The starting design was an 88-residue helical minibinder against a STAS domain-containing protein from a Planctomycetaceae bacterium. All structures and binding outcomes here were predicted by computation, not measured.

Target sequence: MIPESRRLQVYEAGKVTVVGFGGEEILDNINIAECRDDLLALVKDHGAEVIAFDLSGVRLIPSGLLGLMASFRKMNLKIQVYNPSPEIREVFSMTKFDQLIEIRELDDTTS

Starting sequence: SSEEERERLRRIRILRRQIERFKREAGPEYEAGVIALLDLLDGIVALLREVKRGNESQEARDSLYSLIDDEIDTAEELLERMEEARRQ

Predicted structure:
């Protein structure tokens, strides 16, 4: 097994494809082009219509990833972001990125 | 082509200047957004440098240029929305 905790991970594949980073911070040396290639393959292989990025455990997001996430809108894909940190949410609000994608919270507060 | 490369560099240069102007005029409440946008531009430049350095296949180069163009478009769109929001 070759786990790539510094690389995009697939949590669910299908028409709604959920990806993330294993609940860990995203390193500033992440390869954006590789992430794009991985996501394109998921779209092609599984017919994704929604790509959801689960940012649980991530405090900061490399700005190149913002550009990547937005780029899929040109492919008629719906882009969602789950559980952005307060720091990431501030960036989304100030850049108006929250007007380009859907921000969601996964409910984990009630049992 | 070298014409497309010059156009990409021109768009990036203009956009950086516009973001810097926005930074001076908008005040500290937009600081986080400005920093993020400038970081996005730095990332675009880094991708462009990578394409120019590499001996990658033509398909890989085309894919990287497509990504670069999409990210420039995104940065321009975000700045436009930030400018519109401030005017209101």
């Amino acid at each position: 097994m070759i786990p790539e905790s510094r690389r995009l991970q697939v949590y669910e594949a299908g028409k709604v494809t959920v990806v993330g980073f294993g609940g860990e911070e995203i390193l500033d040396n992440i390869n954006i082009a590789e992430c794009r290639d991985d996501l394109l393959a998921l779209v092609k292989d599984h017919g994704a219509e929604v790509i959801a990025f689960d940012l649980s455990g991530v405090r900061l997001i490399p700005s190149g990833l913002l550009g990547l996430m937005a780029s899929f809108r040109k492919m008629n894909l719906k882009i969602q972001v789950y559980n952005p940190s307060p720091e990431i949410r501030e960036v989304f609000s100030m850049t108006k990125f929250d007007q380009l994608i859907e921000i969601r919270e996964l409910d984990d507060t009630t049992s | 082509s070298s014409e497309e490369e010059r156009e990409r560099l021109r768009r990036i240069r203009i956009l950086r200047r516009q973001i810097e102007r926005f930074k001076r005029e908008a005040g500290p409440e937009y600081e986080a957004g400005v920093i993020a946008l400038l970081d996005l531009l730095d990332g675009i430049v880094a991708l462009l440098r990578e394409v120019k350095r590499g001996n990658e296949s033509q398909e890989a180069r085309d894919s990287l240029y497509s990504l670069i163009d999409d990210e420039i478009d995104t940065a321009e769109e975000l700045l436009e929305r930030m400018e519109e929001a401030r005017r209101q």

Binder helix 3 made most of the contacts, running from target R36, past G67 and A70, to F97 and L100. Its acidic residues formed salt bridges with target R73 and K74, while binder helix 2 met target S63. This design was the first parent sequence, the running best against which mutations were compared. All mutations refer to the binder.

## Round 1: E71R+L78V

In binder helix 3, E71 rested against target G67, and L78 against target T95, F97 and L100. Replacing both gave a large predicted loss. The variant could not be placed reliably, but a reversed charge or valine's shorter reach may have been responsible.

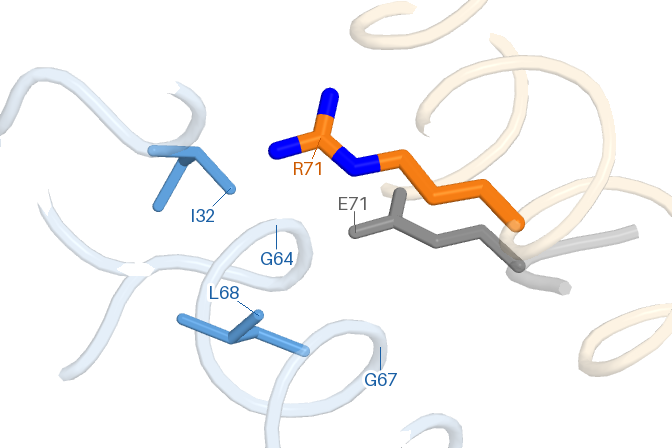
E71R near target I32, G64, G67 and L68, with the old side chain gray, the new one orange and target residues blue. Here and below, any dashes link polar atoms that lie close in one sampled model; the text counts only contacts that most of the models share.

## Round 2: D39I+S63E+D70L

Binder D39 grazed target S63, binder S63 hydrogen-bonded to target R36, and binder D70 contacted target S71 and paired with K74. Predicted affinity was much lower, and no dependable binding mode emerged. Leucine cannot form the salt bridge, which may have contributed.

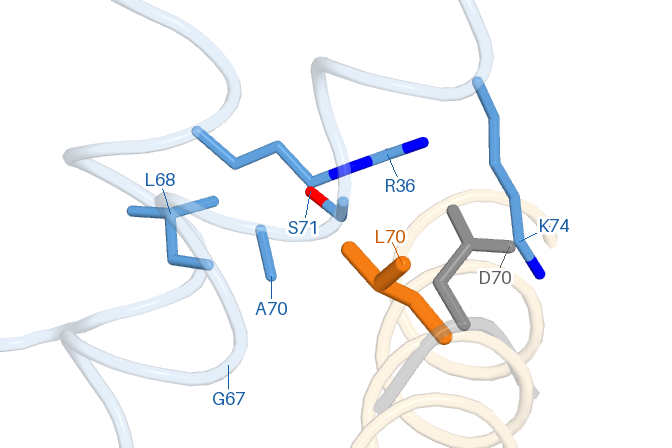
D70L overlaid on the parent pose, with target R36, S71 and K74.

## Round 3: L40S+E77Q+L78M

Binder L40 touched target S63, binder E77 paired with target R73 and touched L100, and binder L78 lay against target T95, F97 and L100. The combination was predicted to impair binding severely. Its placement was uncertain, though removing both a nonpolar contact and a charge pair was a plausible cause.

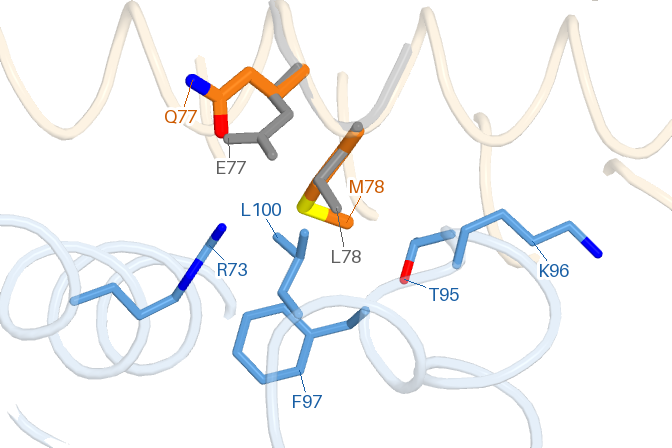
L78M and E77Q overlaid on the parent pose, with target R73, T95, F97 and L100.

## Round 4: E50R+S66D

Binder E50, in helix 2, had no consistent target contact, and binder S66, in helix 3, hydrogen-bonded to target R36. Predicted affinity was higher, and the variant became the parent sequence.

Binder R50 only brushed target N31 and A33, and binder D66 only brushed target R36. Binder L67, E71 and T74 gained contacts with target I32, G64 and G67, respectively, while binder T74 left target A70 and binder S63 lost its backbone hydrogen bond to target R36. Helix 3 may have settled better, although neither mutation could be credited alone.

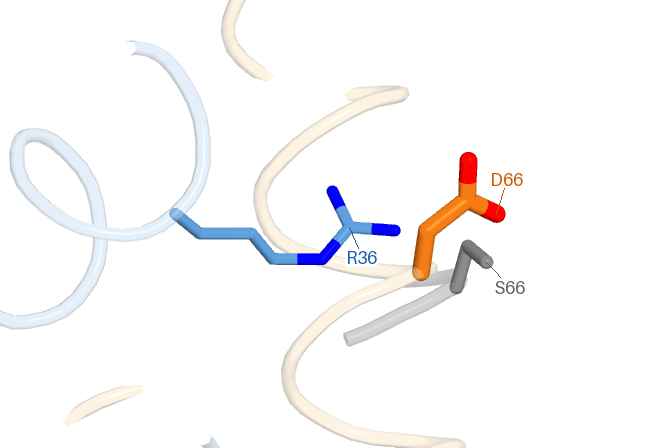
S66D beside target R36.

## Round 5: A36I+E77T

Binder A36, in helix 2, made a backbone hydrogen bond to target S63, and binder E77 engaged target R73 and L100. The result was a large predicted loss.

Binder I36 kept the hydrogen bond and reached target V91 and T95, but T77 made no lasting contact. Binder D39 also lost a hydrogen bond to the target S63 backbone, and binder R81 left target L100. Losing the salt bridge probably outweighed the added packing.

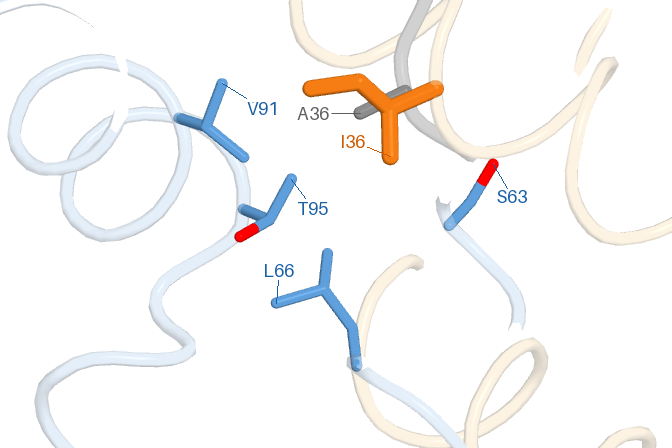
A36I with target S63, L66, V91 and T95.

## Round 6: A36I+E71M+R81L

Binder A36 bonded to target S63, and binder E71 lay against target G64 and G67. Binder R81 contacted target K96, Q99 and L100, hydrogen-bonding to Q99. Predicted affinity fell sharply. With no reliable model of the complex, the cause remained unclear, although two charged interface residues had become nonpolar.

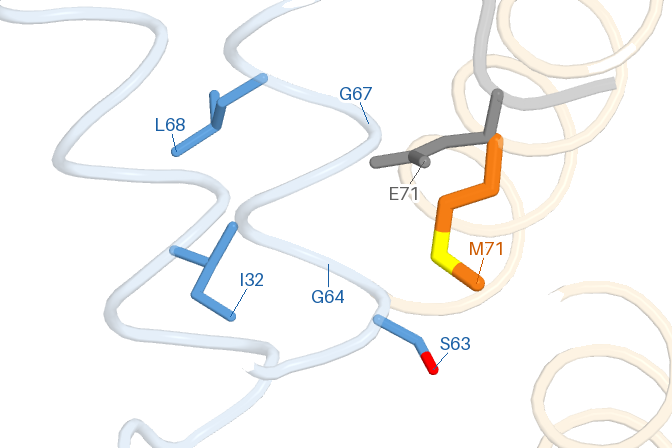
E71M near target G64, G67 and L68.

## Round 7: Y30G+L40Q+A85D

Binder Y30 grazed target M94, binder L40 met target S63, and binder A85 touched target K96. These mutations were predicted to impair binding greatly, and the variant's position was unresolved. Glycine may have weakened helix 2, or the polar replacements may have suited their sites poorly.

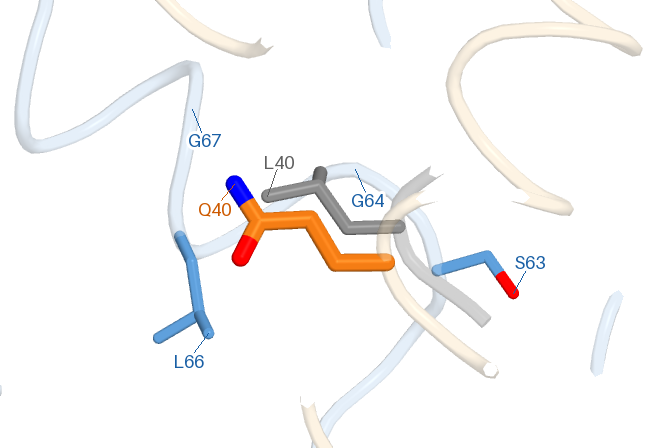
L40Q with target S63, G64, L66 and G67.

## Round 8: D73P+R81E

Binder D73 paired with target K74. Binder R81 lay along target K96, Q99 and L100, close to the like charge of target R73. A large predicted loss followed, without a credible bound arrangement. Proline probably disrupted helix 3 as well as removing a salt bridge, obscuring any effect of the charge reversal.

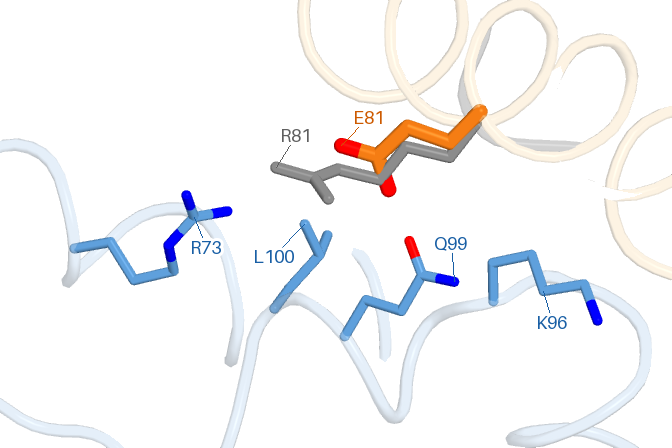
R81E overlaid on the parent pose, with target R73, K96, Q99 and L100.

## Round 9: Y30H+G33R

In binder helix 2, Y30 lightly touched target M94, and G33 lightly touched target M94 and T95. Predicted affinity was far lower. The complex could not be modelled with confidence, but arginine may have been too bulky for the space glycine occupied.

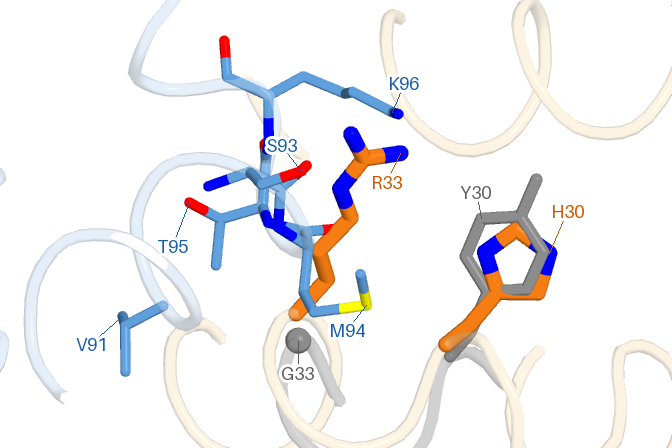
G33R and Y30H overlaid on the parent pose, with target V91, M94 and T95.

## Round 10: A32K+A36I+T74V

Binder A32 touched target M94, binder A36 bonded through its backbone to target S63, and binder T74 rested on target G67. Together the mutations gave a predicted gain and were carried into the new parent sequence.

Binder K32 kept the contact with target M94 and formed a salt bridge with target E90. Binder I36 traded its hydrogen bond for packing against target V91 and T95, and binder V74 covered target G67, A70 and S71. Binder D39 lost its bond to the target S63 backbone, and binder L78 left target T95. The new charge pair and broader nonpolar contact probably helped. A36I had also appeared in two predicted losses, so the accompanying mutations evidently mattered.

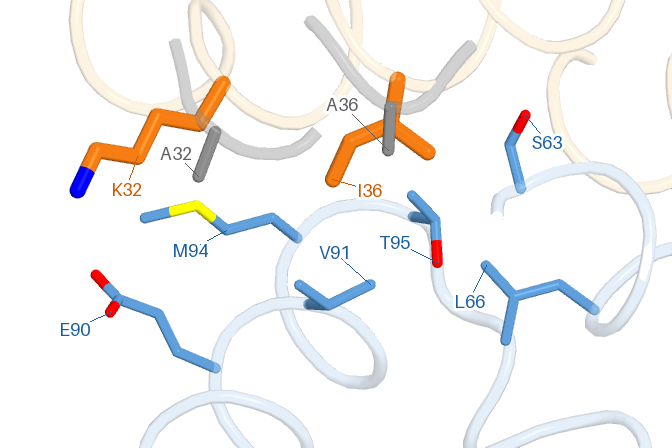
A36I and A32K with target E90, V91, M94 and T95.

## Round 11: L64E+L67M

In binder helix 3, L64 skimmed target A33, and L67 nestled against target I32, A33 and R36. Predicted affinity dropped steeply.

Binder E64 still skimmed target A33, but M67 no longer packed against it. Binder S63 lost a hydrogen bond to target D37, and binder E71 lost its contact with target G64 and its hydrogen bond to the target L68 backbone. Branched leucine may have seated the helix better than flexible methionine.

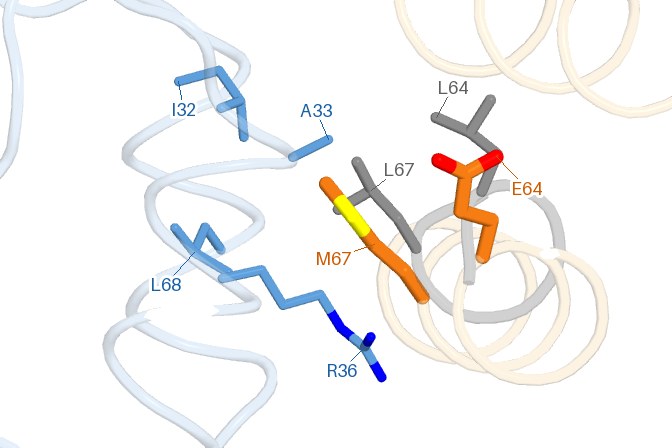
L67M and L64E with target I32, A33, R36 and L68.

## Round 12: L40F+E71M+R81L

Binder L40 contacted target S63. Binder E71 lay over target G64 and G67 and bonded to the L68 backbone, while binder R81 bonded to target Q99. The variant showed a large predicted loss.

Binder F40 added contact with target G67, M71 retained only G67, and L81 still touched target K96, Q99 and L100. Both hydrogen bonds disappeared, and binder L67 left target I32 and A33. Nonpolar packing apparently could not replace these interactions.

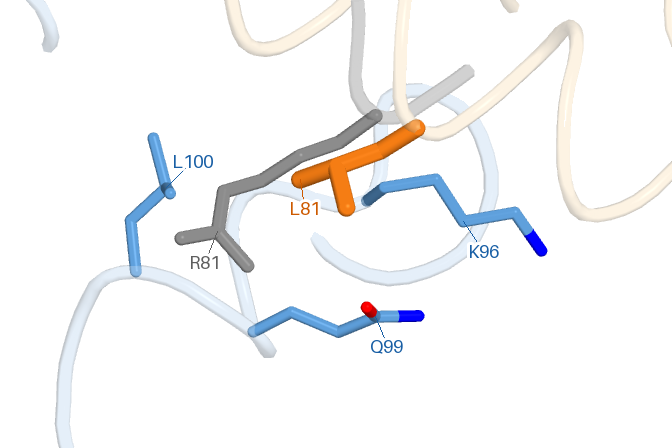
R81L with target K96, Q99 and L100.

## Round 13: L40F+D73E

Binder L40 sat against target S63, and binder D73 formed a salt bridge with target K74. Predicted affinity was lower. Binder F40 spread across target S63, G64 and G67, and binder E73 kept the salt bridge, so the contacts did not explain the decline.

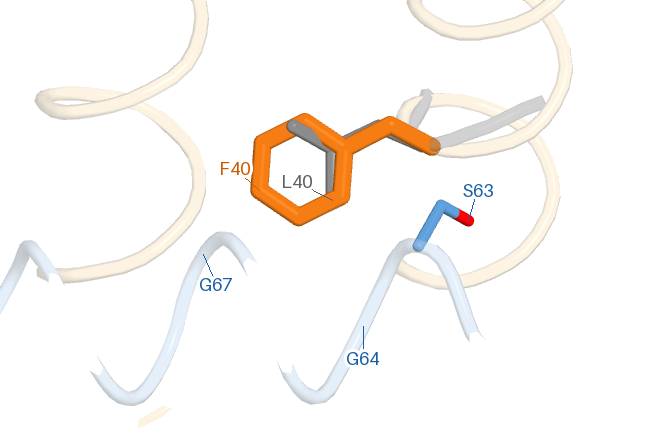
L40F with target S63, G64 and G67.

## Round 14: E71P+E77S

Binder E71 engaged target G64, G67 and L68, and binder E77 engaged target R73 and L100. The pair was predicted to impair binding heavily, and no trustworthy placement was found. Proline likely distorted helix 3, while serine could not maintain the salt bridge.

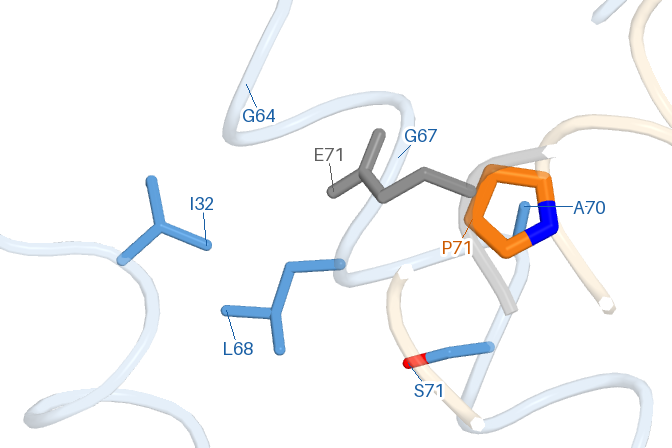
E71P near target G64, G67 and L68.

## Round 15: D66E+L67Q

Binder D66 made marginal contact with target R36, and binder L67 lay against target I32, A33 and R36. Predicted affinity was much lower.

Binder E66 gained a salt bridge with target R36, but Q67 retained only R36, and binder E71 again lost target G64 and L68. As in round 11, replacing this leucine seemed to loosen the neighboring interface, and the new charge pair did not compensate.

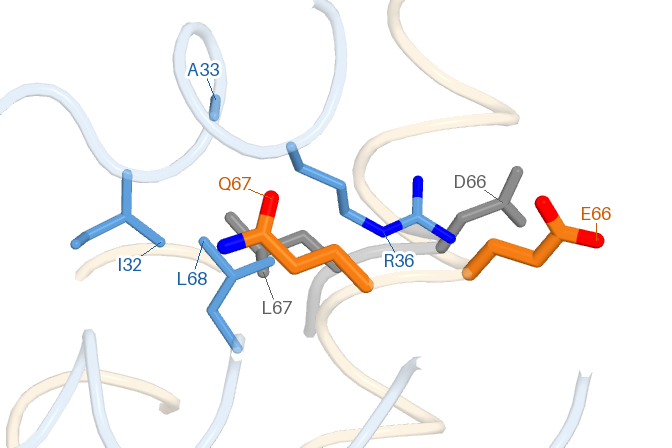
L67Q and D66E with target I32, A33, R36 and L68.

## Round 16: E71A+E77Q+R81G

Binder E71 bonded to the target L68 backbone, binder E77 paired with target R73, and binder R81 bonded to target Q99. Changing all three brought a large predicted loss.

Binder A71 had no persistent contact, Q77 only grazed target T95 and L100, and G81 only grazed target M94, T95 and K96. New contacts elsewhere, including binder V74 with target F97, apparently could not offset the loss of three polar anchors.

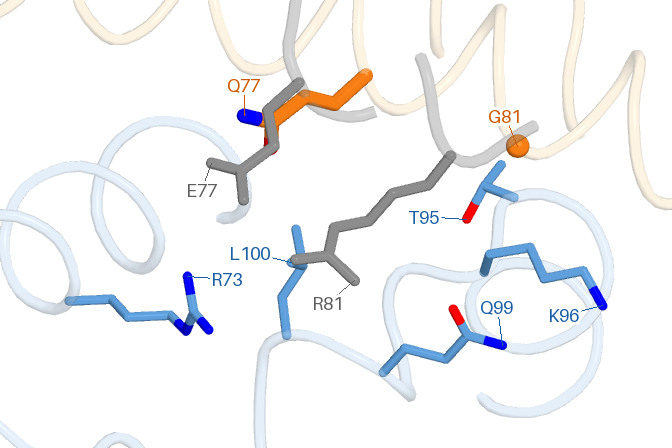
R81G and E77Q with target R73, T95, K96, Q99 and L100.

## Round 17: K32D+E71K

Binder K32 paired with target E90 and touched M94, and binder E71 engaged target G64, G67 and L68. Reversing both charges left predicted affinity far lower, with no reliable binding mode. Aspartate would be expected to repel target E90, and lysine could not accept a hydrogen bond from the target backbone.

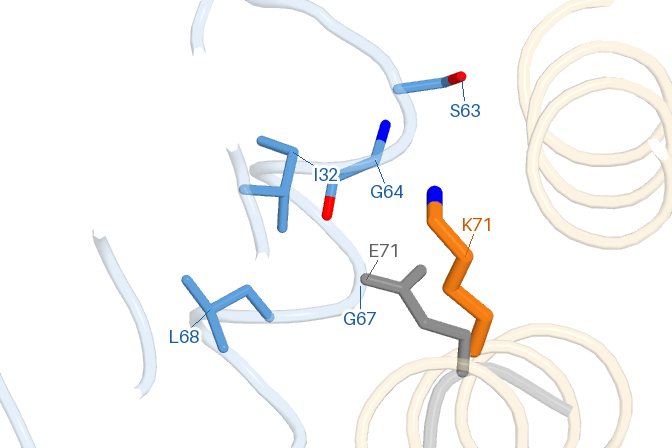
E71K overlaid on the parent pose, with target G64, G67 and L68.

## Final design and target preferences

The best design came from round 10 and carried A32K+A36I+E50R+S66D+T74V. Its interface was modelled with confidence, and its predicted affinity was much higher than that of the starting design.

Final sequence: SSEEERERLRRIRILRRQIERFKREAGPEYEKGVIILLDLLDGIVALLRRVKRGNESQEARDSLYDLIDDEIDVAEELLERMEEARRQ

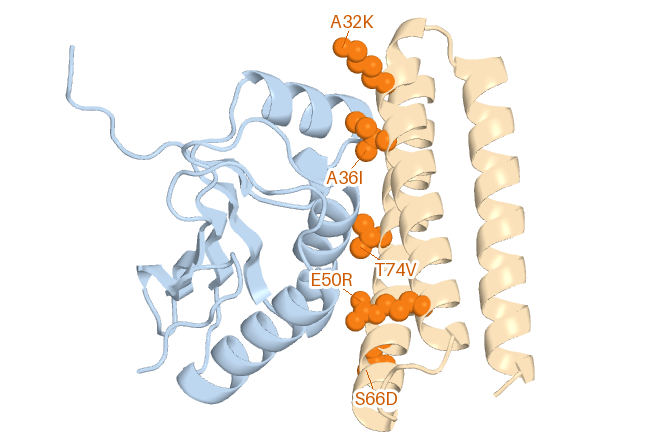
The final complex, with the target pale blue, the binder pale orange and side chains differing from the start as orange spheres.

Because mutations always came in groups, preferences at single positions remained inferences. The predictions favored aliphatic side chains at the nonpolar contacts: binder I36 against target V91 and T95, L40 against target S63, L67 against target I32 and A33, V74 over target G67 and A70, and L78 against target F97 and L100.

Around these, they favored complementary charges, with binder K32 facing target E90, D70 facing target R36 and K74, D73 facing target K74, and E77 facing target R73. Hydrogen bonds ran from binder D39, S63, E71 and R81 to target S63, D37, the L68 backbone and Q99, respectively.

Every variant that replaced binder L40, L67, E71, E77 or R81 had lower predicted affinity. The predictions also argued against proline in helix 3, bulk at binder position 33, and giving up an established hydrogen bond or salt bridge for extra nonpolar contact along helix 3.